Single-Site and Paired Edits of a Nanobody Against a DUF3006 Family Protein from Natronomonas

The target is a DUF3006 family protein from Natronomonas, a salt-loving archaeon; the sequence used may be one domain of a longer protein. The binder is a nanobody, a single antibody domain that contacts its target mainly through three loops, CDR1 to CDR3. The structures and the outcomes below are all computed, none measured, so every effect on binding, however plausible, remains a prediction.

Target sequence: MTLLSGSAVAADAGDTAVVDQVGEEYALIFVEEGGQQEGRLVETTELPEEGRHANAVLREVDGEWTYDEAETERRYEAAQSRFDELSEDL

Starting nanobody sequence: QVQLQESGGGLVQAGGSLKLSCTASGLTFSNYIMGWFRQIARKKREFVASIGPGGTRINYLDSVKGRFIISRDDAKNTLYLQMNSLKPEDTAVYYCAAVAVFGGPGSGPNLEYWGQGTQVTVSS

A model of the two together, with the target as the first chain:
Amino acid sequence: MTLLSGSAVAADAGDTAVVDQVGEEYALIFVEEGGQQEGRLVETTELPEEGRHANAVLREVDGEWTYDEAETERRYEAAQSRFDELSEDL
Amino acid sequence: QVQLQESGGGLVQAGGSLKLSCTASGLTFSNYIMGWFRQIARKKREFVASIGPGGTRINYLDSVKGRFIISRDDAKNTLYLQMNSLKPEDTAVYYCAAVAVFGGPGSGPNLEYWGQGTQVTVSS
């Protein structure tokens, strides 16, 4: 496939973020870029309602954050598996 | 630096109750899976209960289900374990543990933190 989406991709296209804290007016999210994380304050209403909670995984699509339920569940399961392994390591 | 500190252990008669606390510092407590493990003398440390961010995803060891209640107060960075109807077999050192959810499994092998433990002794 050529770059048919082939116009310059917006700098934030395809970004992933994780919600850290959700306030009444603002939320703190961490945007994951190239193995690094950058904290950003955004208006809470800019977040999808389903993703207005800690550890929600967000995907940037066309300049808007969307909630990625599957990846959110996957990360919880991975963390829970790590927790379960703690008893086996004793 | 991260610290987890347990309190509330002690000696209690069978059928009694205790409430354990675990206060955390040096981490964004609300983002962690928190839980309790216990070590009965010379046995493997076993899972007791866990509670996810926002008080969701609560799990219990089958033998404590219905007797123990895990809870968290994120405003106080504190995890609790209410232990009711205690039995001599609940005698153990109880440990608080925390595992980060965000950051994923690729963050390295030491994504967990442990407290120092608090002794619970249940007499017949």
């Amino acid at each position: 496939m050529t770059l048919l989406s082939g116009s310059a991709v917006a700098a934030d296209a395809g970004d992933t973020a994780v919600v850290d804290q959700v306030g009444e007016e603002y939320a703190l999210i961490f945007v994951e870029e190239g193995g690094q994380q950058e904290g950003r304050l955004v208006e809470t209403t800019e977040l999808p309602e389903e993703g207005r909670h800690a550890n929600a995984v967000l995907r940037e699509v066309d300049g808007e954050w969307t909630y990625d339920e599957a990846e959110t569940e996957r990360r919880y399961e991975a963390a829970q598996s790590r927790f379960d392994e703690l008893s086996e390591d004793l | 630096q991260v610290q987890l500190q347990e309190s509330g252990g002690g000696l209690v008669q069978a059928g009694g109750s205790l409430k354990l606390s675990c206060t955390a510092s040096g981490l964004t407590f609300s983002n962690y899976i928190m839980g309790w493990f216990r070590q009965i003398a010379r046995k493997k440390r076993e899972f007791v209960a866990s509670i996810g961010p926002g008080g969701t995803r609560i799990n219990y060891l089958d033998s404590v289900k219905g007797r123990f209640i895990i809870s968290r107060d994120d405003a106080k960075n504190t995890l609790y374990l209410q232990m009711n109807s205690l039995k001599p077999e609940d005698t153990a050192v109880y440990y608080c543990a925390a595992v980060a959810v965000f950051g994923g499994p690729g963050s390295g092998p030491n994504l967990e933190y442990w407290g120092q433990g608090t002794q619970v002794t249940v007499s017949s």

Residues are numbered sequentially along each chain, not by an antibody scheme.

The site on the target combines a helical face with neighboring strands. The helical part offers E73, Y76, A79, Q80, F83, L86 and S87, a largely hydrophobic surface with charged and polar residues among it. The strands contribute V18, D20 and N55, and L90 lies in a loop near the end of the chain. In the starting model, nanobody I33, F37, F47, S50, A97 and V99 gather around target F83. R57 in CDR2 forms a salt bridge with target E73 and lies against Y76, which P53 also touches. N31 in CDR1 hydrogen-bonds to target D20 and, through its backbone, to N55. In CDR3, V101 contacts N55, Y76 and A79, F102 contacts V18, and E112 rests against L86. This design is the first baseline; each candidate is compared with the baseline current at that point.

1. The first candidate carries the edit R57F, in CDR2. It is predicted to bind more weakly than the baseline, which stays as it is. In the baseline, R57 pairs its positive charge with target E73 and lies against Y76. Phenylalanine could still offer a surface to the tyrosine, but it has no charge with which to answer E73, and this loss probably contributes. The model gives no reliable placement for the edited complex, so the new contacts remain unknown.

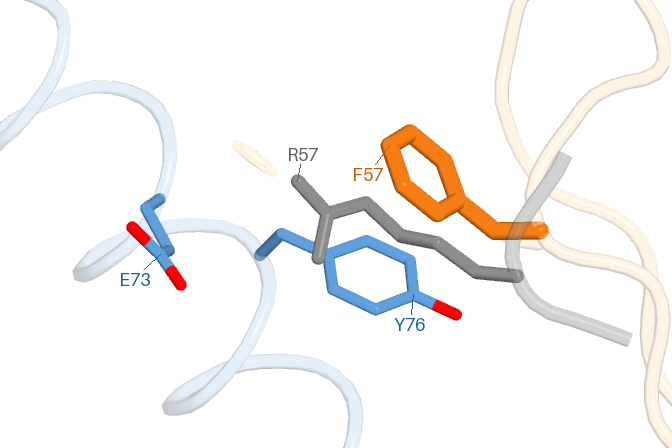
Close-up of R57F with target residues E73 and Y76; the old side chain is gray, the new one orange and the target's residues blue. Each close-up shows one of several predicted models, with close polar atoms joined by dashes; only those that persist from model to model count as bonds in the text.

2. This candidate combines R57Y in CDR2 with P109R in CDR3. The pair underperforms the baseline in silico and is not carried forward. Tyrosine at 57 is aromatic and can hydrogen-bond, yet it too lacks the positive charge that R57 directs at target E73, which may explain part of the result. P109 has no lasting contact with the target in the baseline. Because the two edits are tested together and the modelled complex is again unreliable, their separate effects cannot be told apart.

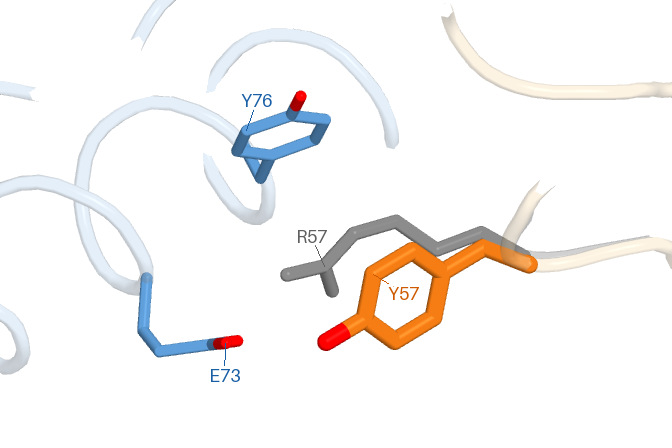
Close-up of R57Y, laid onto the earlier design's pose, with target residues E73 and Y76.

3. The next edit, P53N, is also in CDR2. It is predicted to be harmful, and the baseline is retained. P53 rests against target Y76, where its compact, nonpolar ring suits the aromatic side chain. Asparagine is polar and probably a poorer match for that surface. No trustworthy arrangement of the edited complex is available to show what N53 does instead.

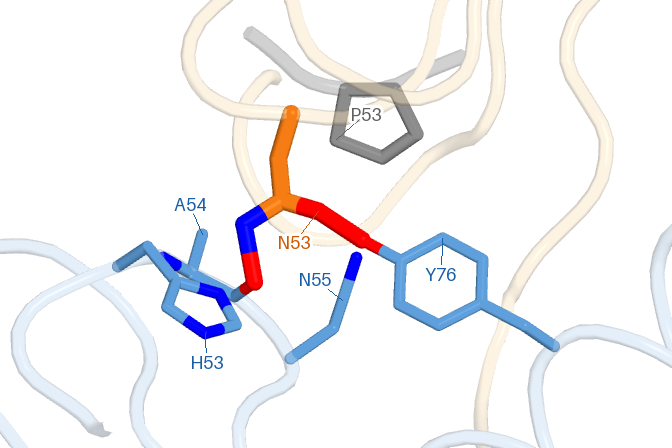
Close-up of P53N with target residues H53, A54, N55 and Y76.

4. Two neighboring CDR3 edits, V101I and F102Q, are made together. The candidate comes out ahead in the prediction and becomes the new baseline. I101 keeps the contacts of V101 with target N55 and Y76, and exchanges A79 for R75. F102 had touched only V18; Q102 instead hydrogen-bonds to R74, makes a backbone hydrogen bond to R75 and lies against R75. Elsewhere, S30 gains a backbone hydrogen bond to N55 and P105 reaches F30, while N31 loses its bonds to D20 and N55, and P53 loses its firm contact with Y76. A polar side chain beside the arginines is a plausible source of the gain, but the credit cannot be divided between the two edits.

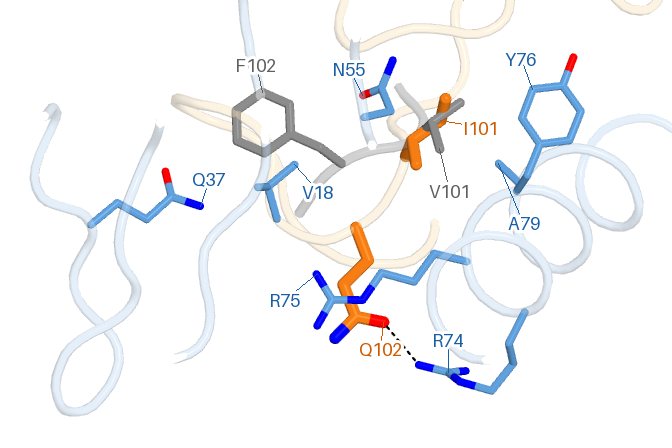
Close-up of V101I and F102Q with target residues V18, Q37, N55, R74, R75, Y76 and A79.

5. The edit G52N adds a side chain to a CDR2 position that has only slight contact with target Y76. It is predicted to bind more weakly, so the baseline does not change. N52 now lies fully against Y76, and no other contact is recorded as lost. The added contact therefore does not translate into a predicted gain, and the contacts do not explain why.

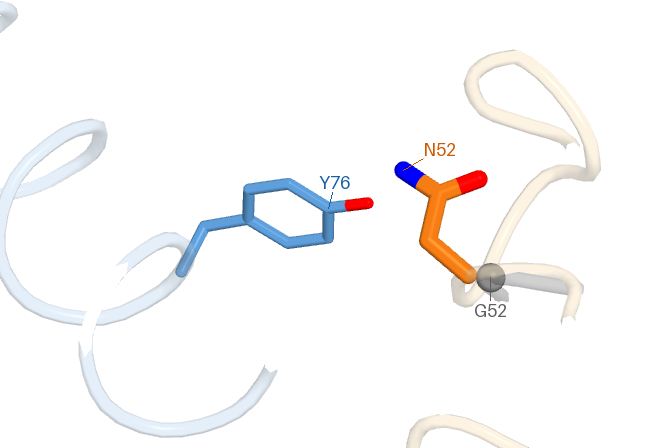
Close-up of G52N with target residue Y76.

6. G103S, in CDR3, replaces a glycine whose backbone hydrogen-bonds to target Q37. The candidate outperforms the baseline in silico and takes its place. S103 itself holds no lasting contact with the target, and the bond to Q37 disappears. The changes lie next door: A100 gains a backbone hydrogen bond to R82, while Q102 leaves R75 to touch V18 and hydrogen-bond to N55. I101 also loses its contact with R75. The benefit may come through this rearrangement of the loop, since the serine makes no contact that would account for it.

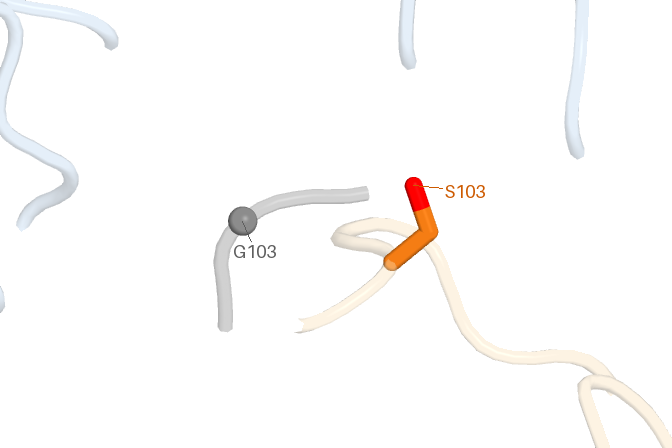
Close-up of G103S, with the old binder laid onto the new pose; no target residue is close enough to be drawn.

7. P53V returns to the CDR2 proline, which at this stage touches target N55 and Y76 only lightly. The candidate is predicted to be strongly harmful and is set aside. Locally, V53 seems to gain: it lies against Y76 and forms a backbone hydrogen bond to it, and I101 reaches R75. Against that, S30 loses its backbone hydrogen bond to N55 and E112 its contact with L86. These losses agree with the direction of the result but do not clearly account for its size.

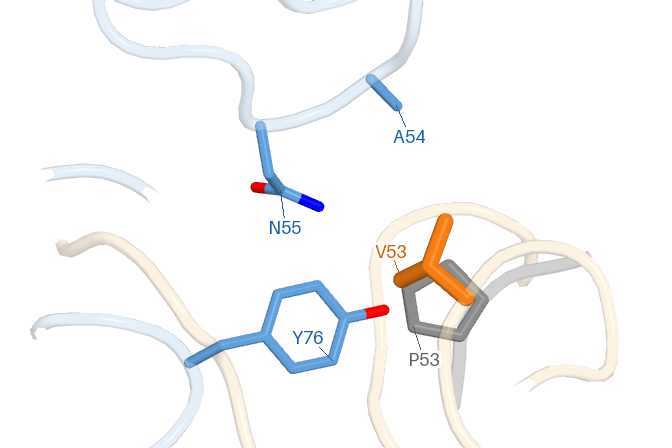
Close-up of P53V with target residues A54, N55 and Y76.

8. P53R places a long, positively charged side chain at the same position. It falls far behind in the prediction, and the baseline stands. R53 reaches target H53 and A54 and makes a backbone hydrogen bond to Y76, while Q102 loses its hydrogen bond to N55. The arginine finds no acidic partner here, so its charge probably goes unanswered. As with valine, extra contact at position 53 does not bring a better predicted result.

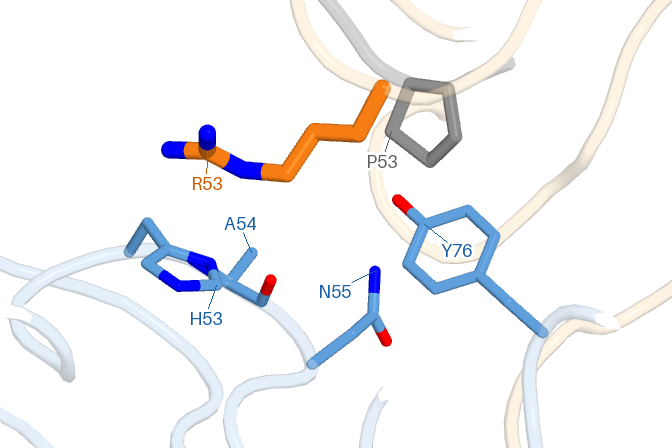
Close-up of P53R with target residues H53, A54, N55 and Y76.

9. A98L enlarges a CDR3 residue that only grazes target F83. The edit is predicted to be harmless, with about the same result as the baseline, which is kept. L98 has no lasting contact with the target, and E112 loses its contact with L86. The bulkier hydrophobic side chain finds no partner on the target, which fits the lack of a predicted gain.

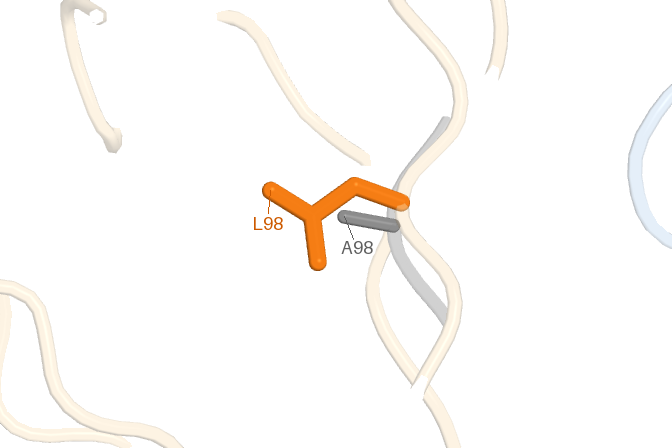
Close-up of A98L; no target residue is close enough to be drawn.

10. S50T is a conservative edit in CDR2, where S50 hydrogen-bonds to target Q80 and touches F83. It is roughly level with the baseline in silico and is not adopted. T50 keeps both contacts, as might be expected of a side chain that also carries a hydroxyl group. Nearby, F47 loses its contact with F83, while I101 gains one with R75.

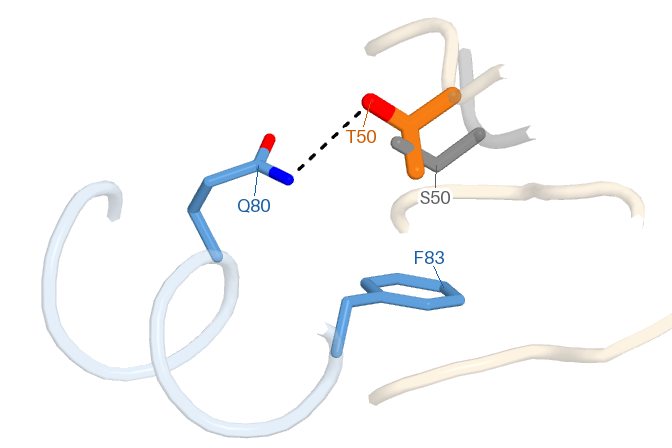
Close-up of S50T with target residues Q80 and F83.

11. S50L removes the hydroxyl group from the same position. This candidate, too, is predicted to be neutral, leaving the baseline in place. L50 still touches target F83 but gives up the hydrogen bond to Q80, and Q102 loses its bond to N55. In exchange, N31 hydrogen-bonds to D20, the backbone of S103 bonds to Q37, and P105 meets F30. The hydrophobic contact with F83 and these gains may offset the lost polar contacts.

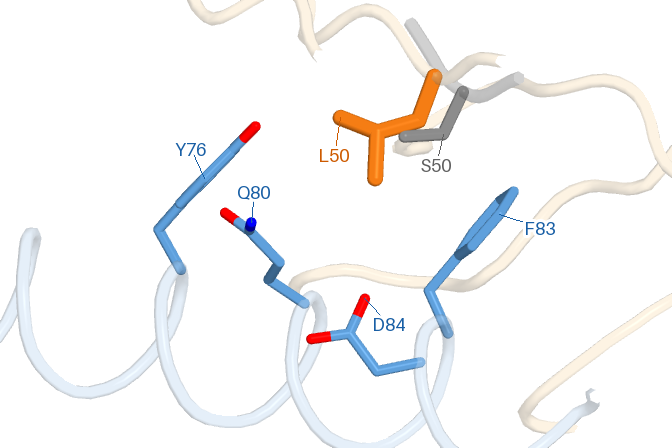
Close-up of S50L with target residues Y76, Q80, F83 and D84.

12. E112G trims a charged CDR3 side chain down to glycine. The candidate is predicted to bind more tightly and becomes the new baseline. E112 had rested against target L86, a hydrophobic residue that cannot answer its negative charge. G112 hardly meets L86, but V99 now does, and I101 gains contact with R75. Replacing a charged neighbor of L86 with a hydrophobic one is a likely reason for the improvement.

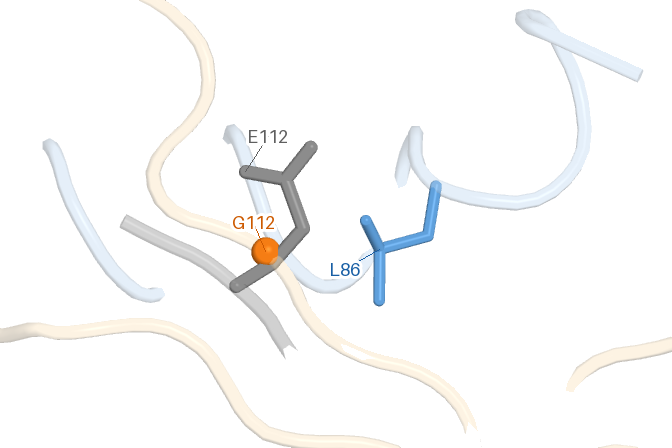
Close-up of E112G with target residue L86.

13. V99F puts a large aromatic ring in CDR3, where V99 touches target A79, R82, F83 and L86. It is predicted to be severely harmful, and the baseline remains. F99 keeps F83 and L86 but loses A79 and R82. N31 gains hydrogen bonds to D20 and N55, yet S30 and Q102 each lose one to N55, and F37 loses L86. The ring is probably too large for this spot, at the expense of contacts around it.

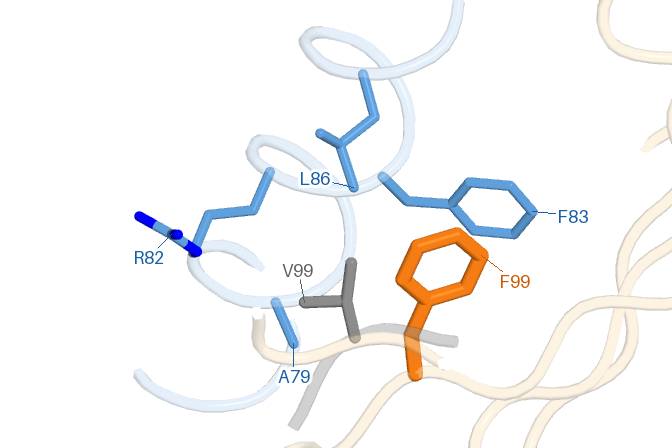
Close-up of V99F with target residues A79, R82, F83 and L86.

14. V99A tests the opposite change in size. The result is about the same as the baseline, which is retained. A99 keeps only the contact with target F83, and I101 loses R75. A smaller hydrophobic side chain thus appears to be tolerated here, even though it touches less of the target.

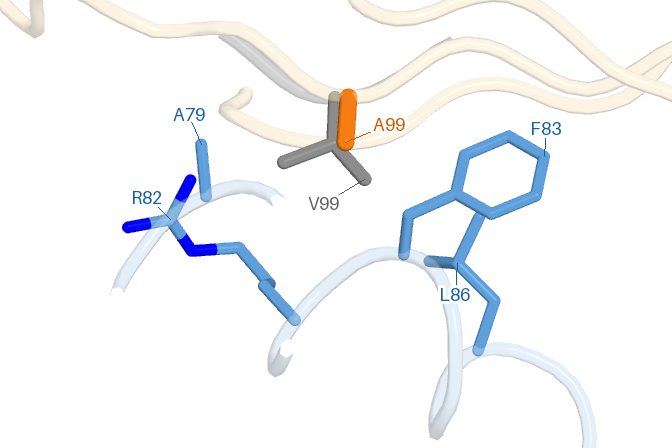
Close-up of V99A with target residues A79, R82, F83 and L86.

15. T28R in CDR1 and V99K in CDR3 are introduced together. The pair comes out behind in the prediction, so neither edit is kept. R28 gains a salt bridge with target D20 and also touches F30. K99 still contacts A79, R82 and F83 but loses L86, and its positive charge sits close to that of R82. L111 moves its contact from R82 to L86. Repulsion between K99 and R82 may outweigh the new salt bridge, though the pair does not isolate either effect.

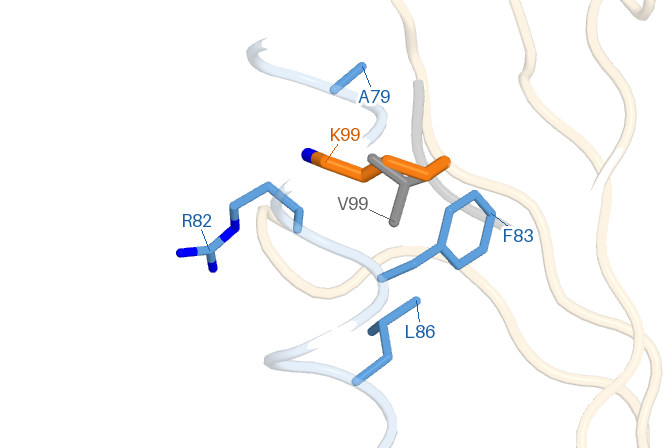
Close-up of V99K with target residues A79, R82, F83 and L86.

16. A100R gives CDR3 a long, positively charged side chain where alanine only brushes target A79. The candidate is predicted to be helpful and replaces the baseline. R100 forms a salt bridge with D20 and a backbone hydrogen bond to R82. The side chain of N31 now bonds to the backbone of D20, and that of Q102 to the backbone of N55 in place of its earlier bond to that residue. I101 loses R75 and L111 loses R82. The opposite charges of R100 and D20 offer a plausible reason for the gain.

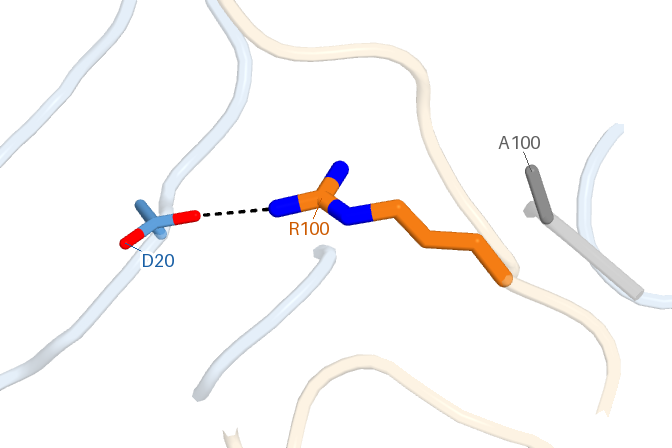
Close-up of A100R with target residue D20.

The overall best design is the one carrying V101I, F102Q, G103S, E112G and A100R. It is predicted to be far better than the starting nanobody, and its modelled interface is a confident one.

Final nanobody sequence: QVQLQESGGGLVQAGGSLKLSCTASGLTFSNYIMGWFRQIARKKREFVASIGPGGTRINYLDSVKGRFIISRDDAKNTLYLQMNSLKPEDTAVYYCAAVRIQSGPGSGPNLGYWGQGTQVTVSS

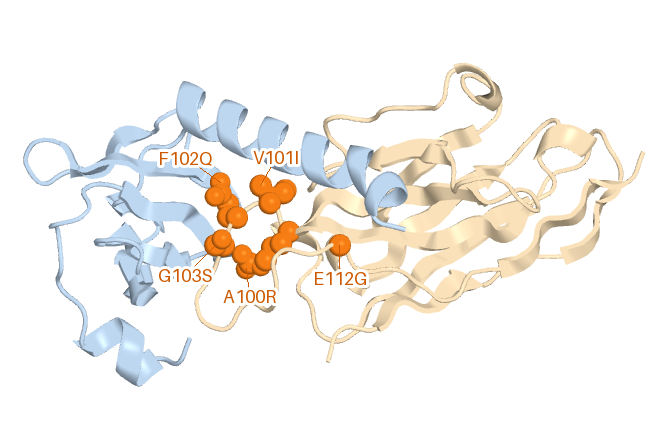
The whole final complex, with the target in pale blue, the binder in pale orange and the side chains that differ from the start shown as orange spheres.

What this target wants from a binder

The predictions favor a hydrophobic center set against target F83 and L86, with polar and charged contacts around it. In the final model, nanobody I33, F37, F47, A97 and V99 line F83, while F37, V99 and W114 cover L86. Position 99 suits a small hydrophobic side chain: valine and alanine fare alike, phenylalanine fares far worse, and lysine fares worse in a pair that leaves its share uncertain. Position 50 is more forgiving, since serine, threonine and leucine all give similar results. At position 112, glycine is preferred to glutamate, which argues against an acidic side chain beside L86.

The charged residues of the target call for opposite charges. Arginine at position 57 answers E73, and neither aromatic replacement matches it, though one was tested alongside a second edit. Arginine at position 100 answers D20. A salt bridge to D20 is no guarantee, however, because the pair containing T28R fares worse despite forming one. Extra positive charge near R82 is best avoided.

In CDR3, isoleucine at 101 and glutamine at 102 are favored as a pair; in the final model, I101 contacts N55, Y76 and A79, and Q102 engages V18, N55 and R75. Serine at 103 is also favored, for reasons the contacts leave unclear. In CDR2, the predictions support keeping P53 and G52: asparagine, valine and arginine all fare worse at 53, as does asparagine at 52. More contact with Y76 from these positions is therefore not a sufficient goal in itself.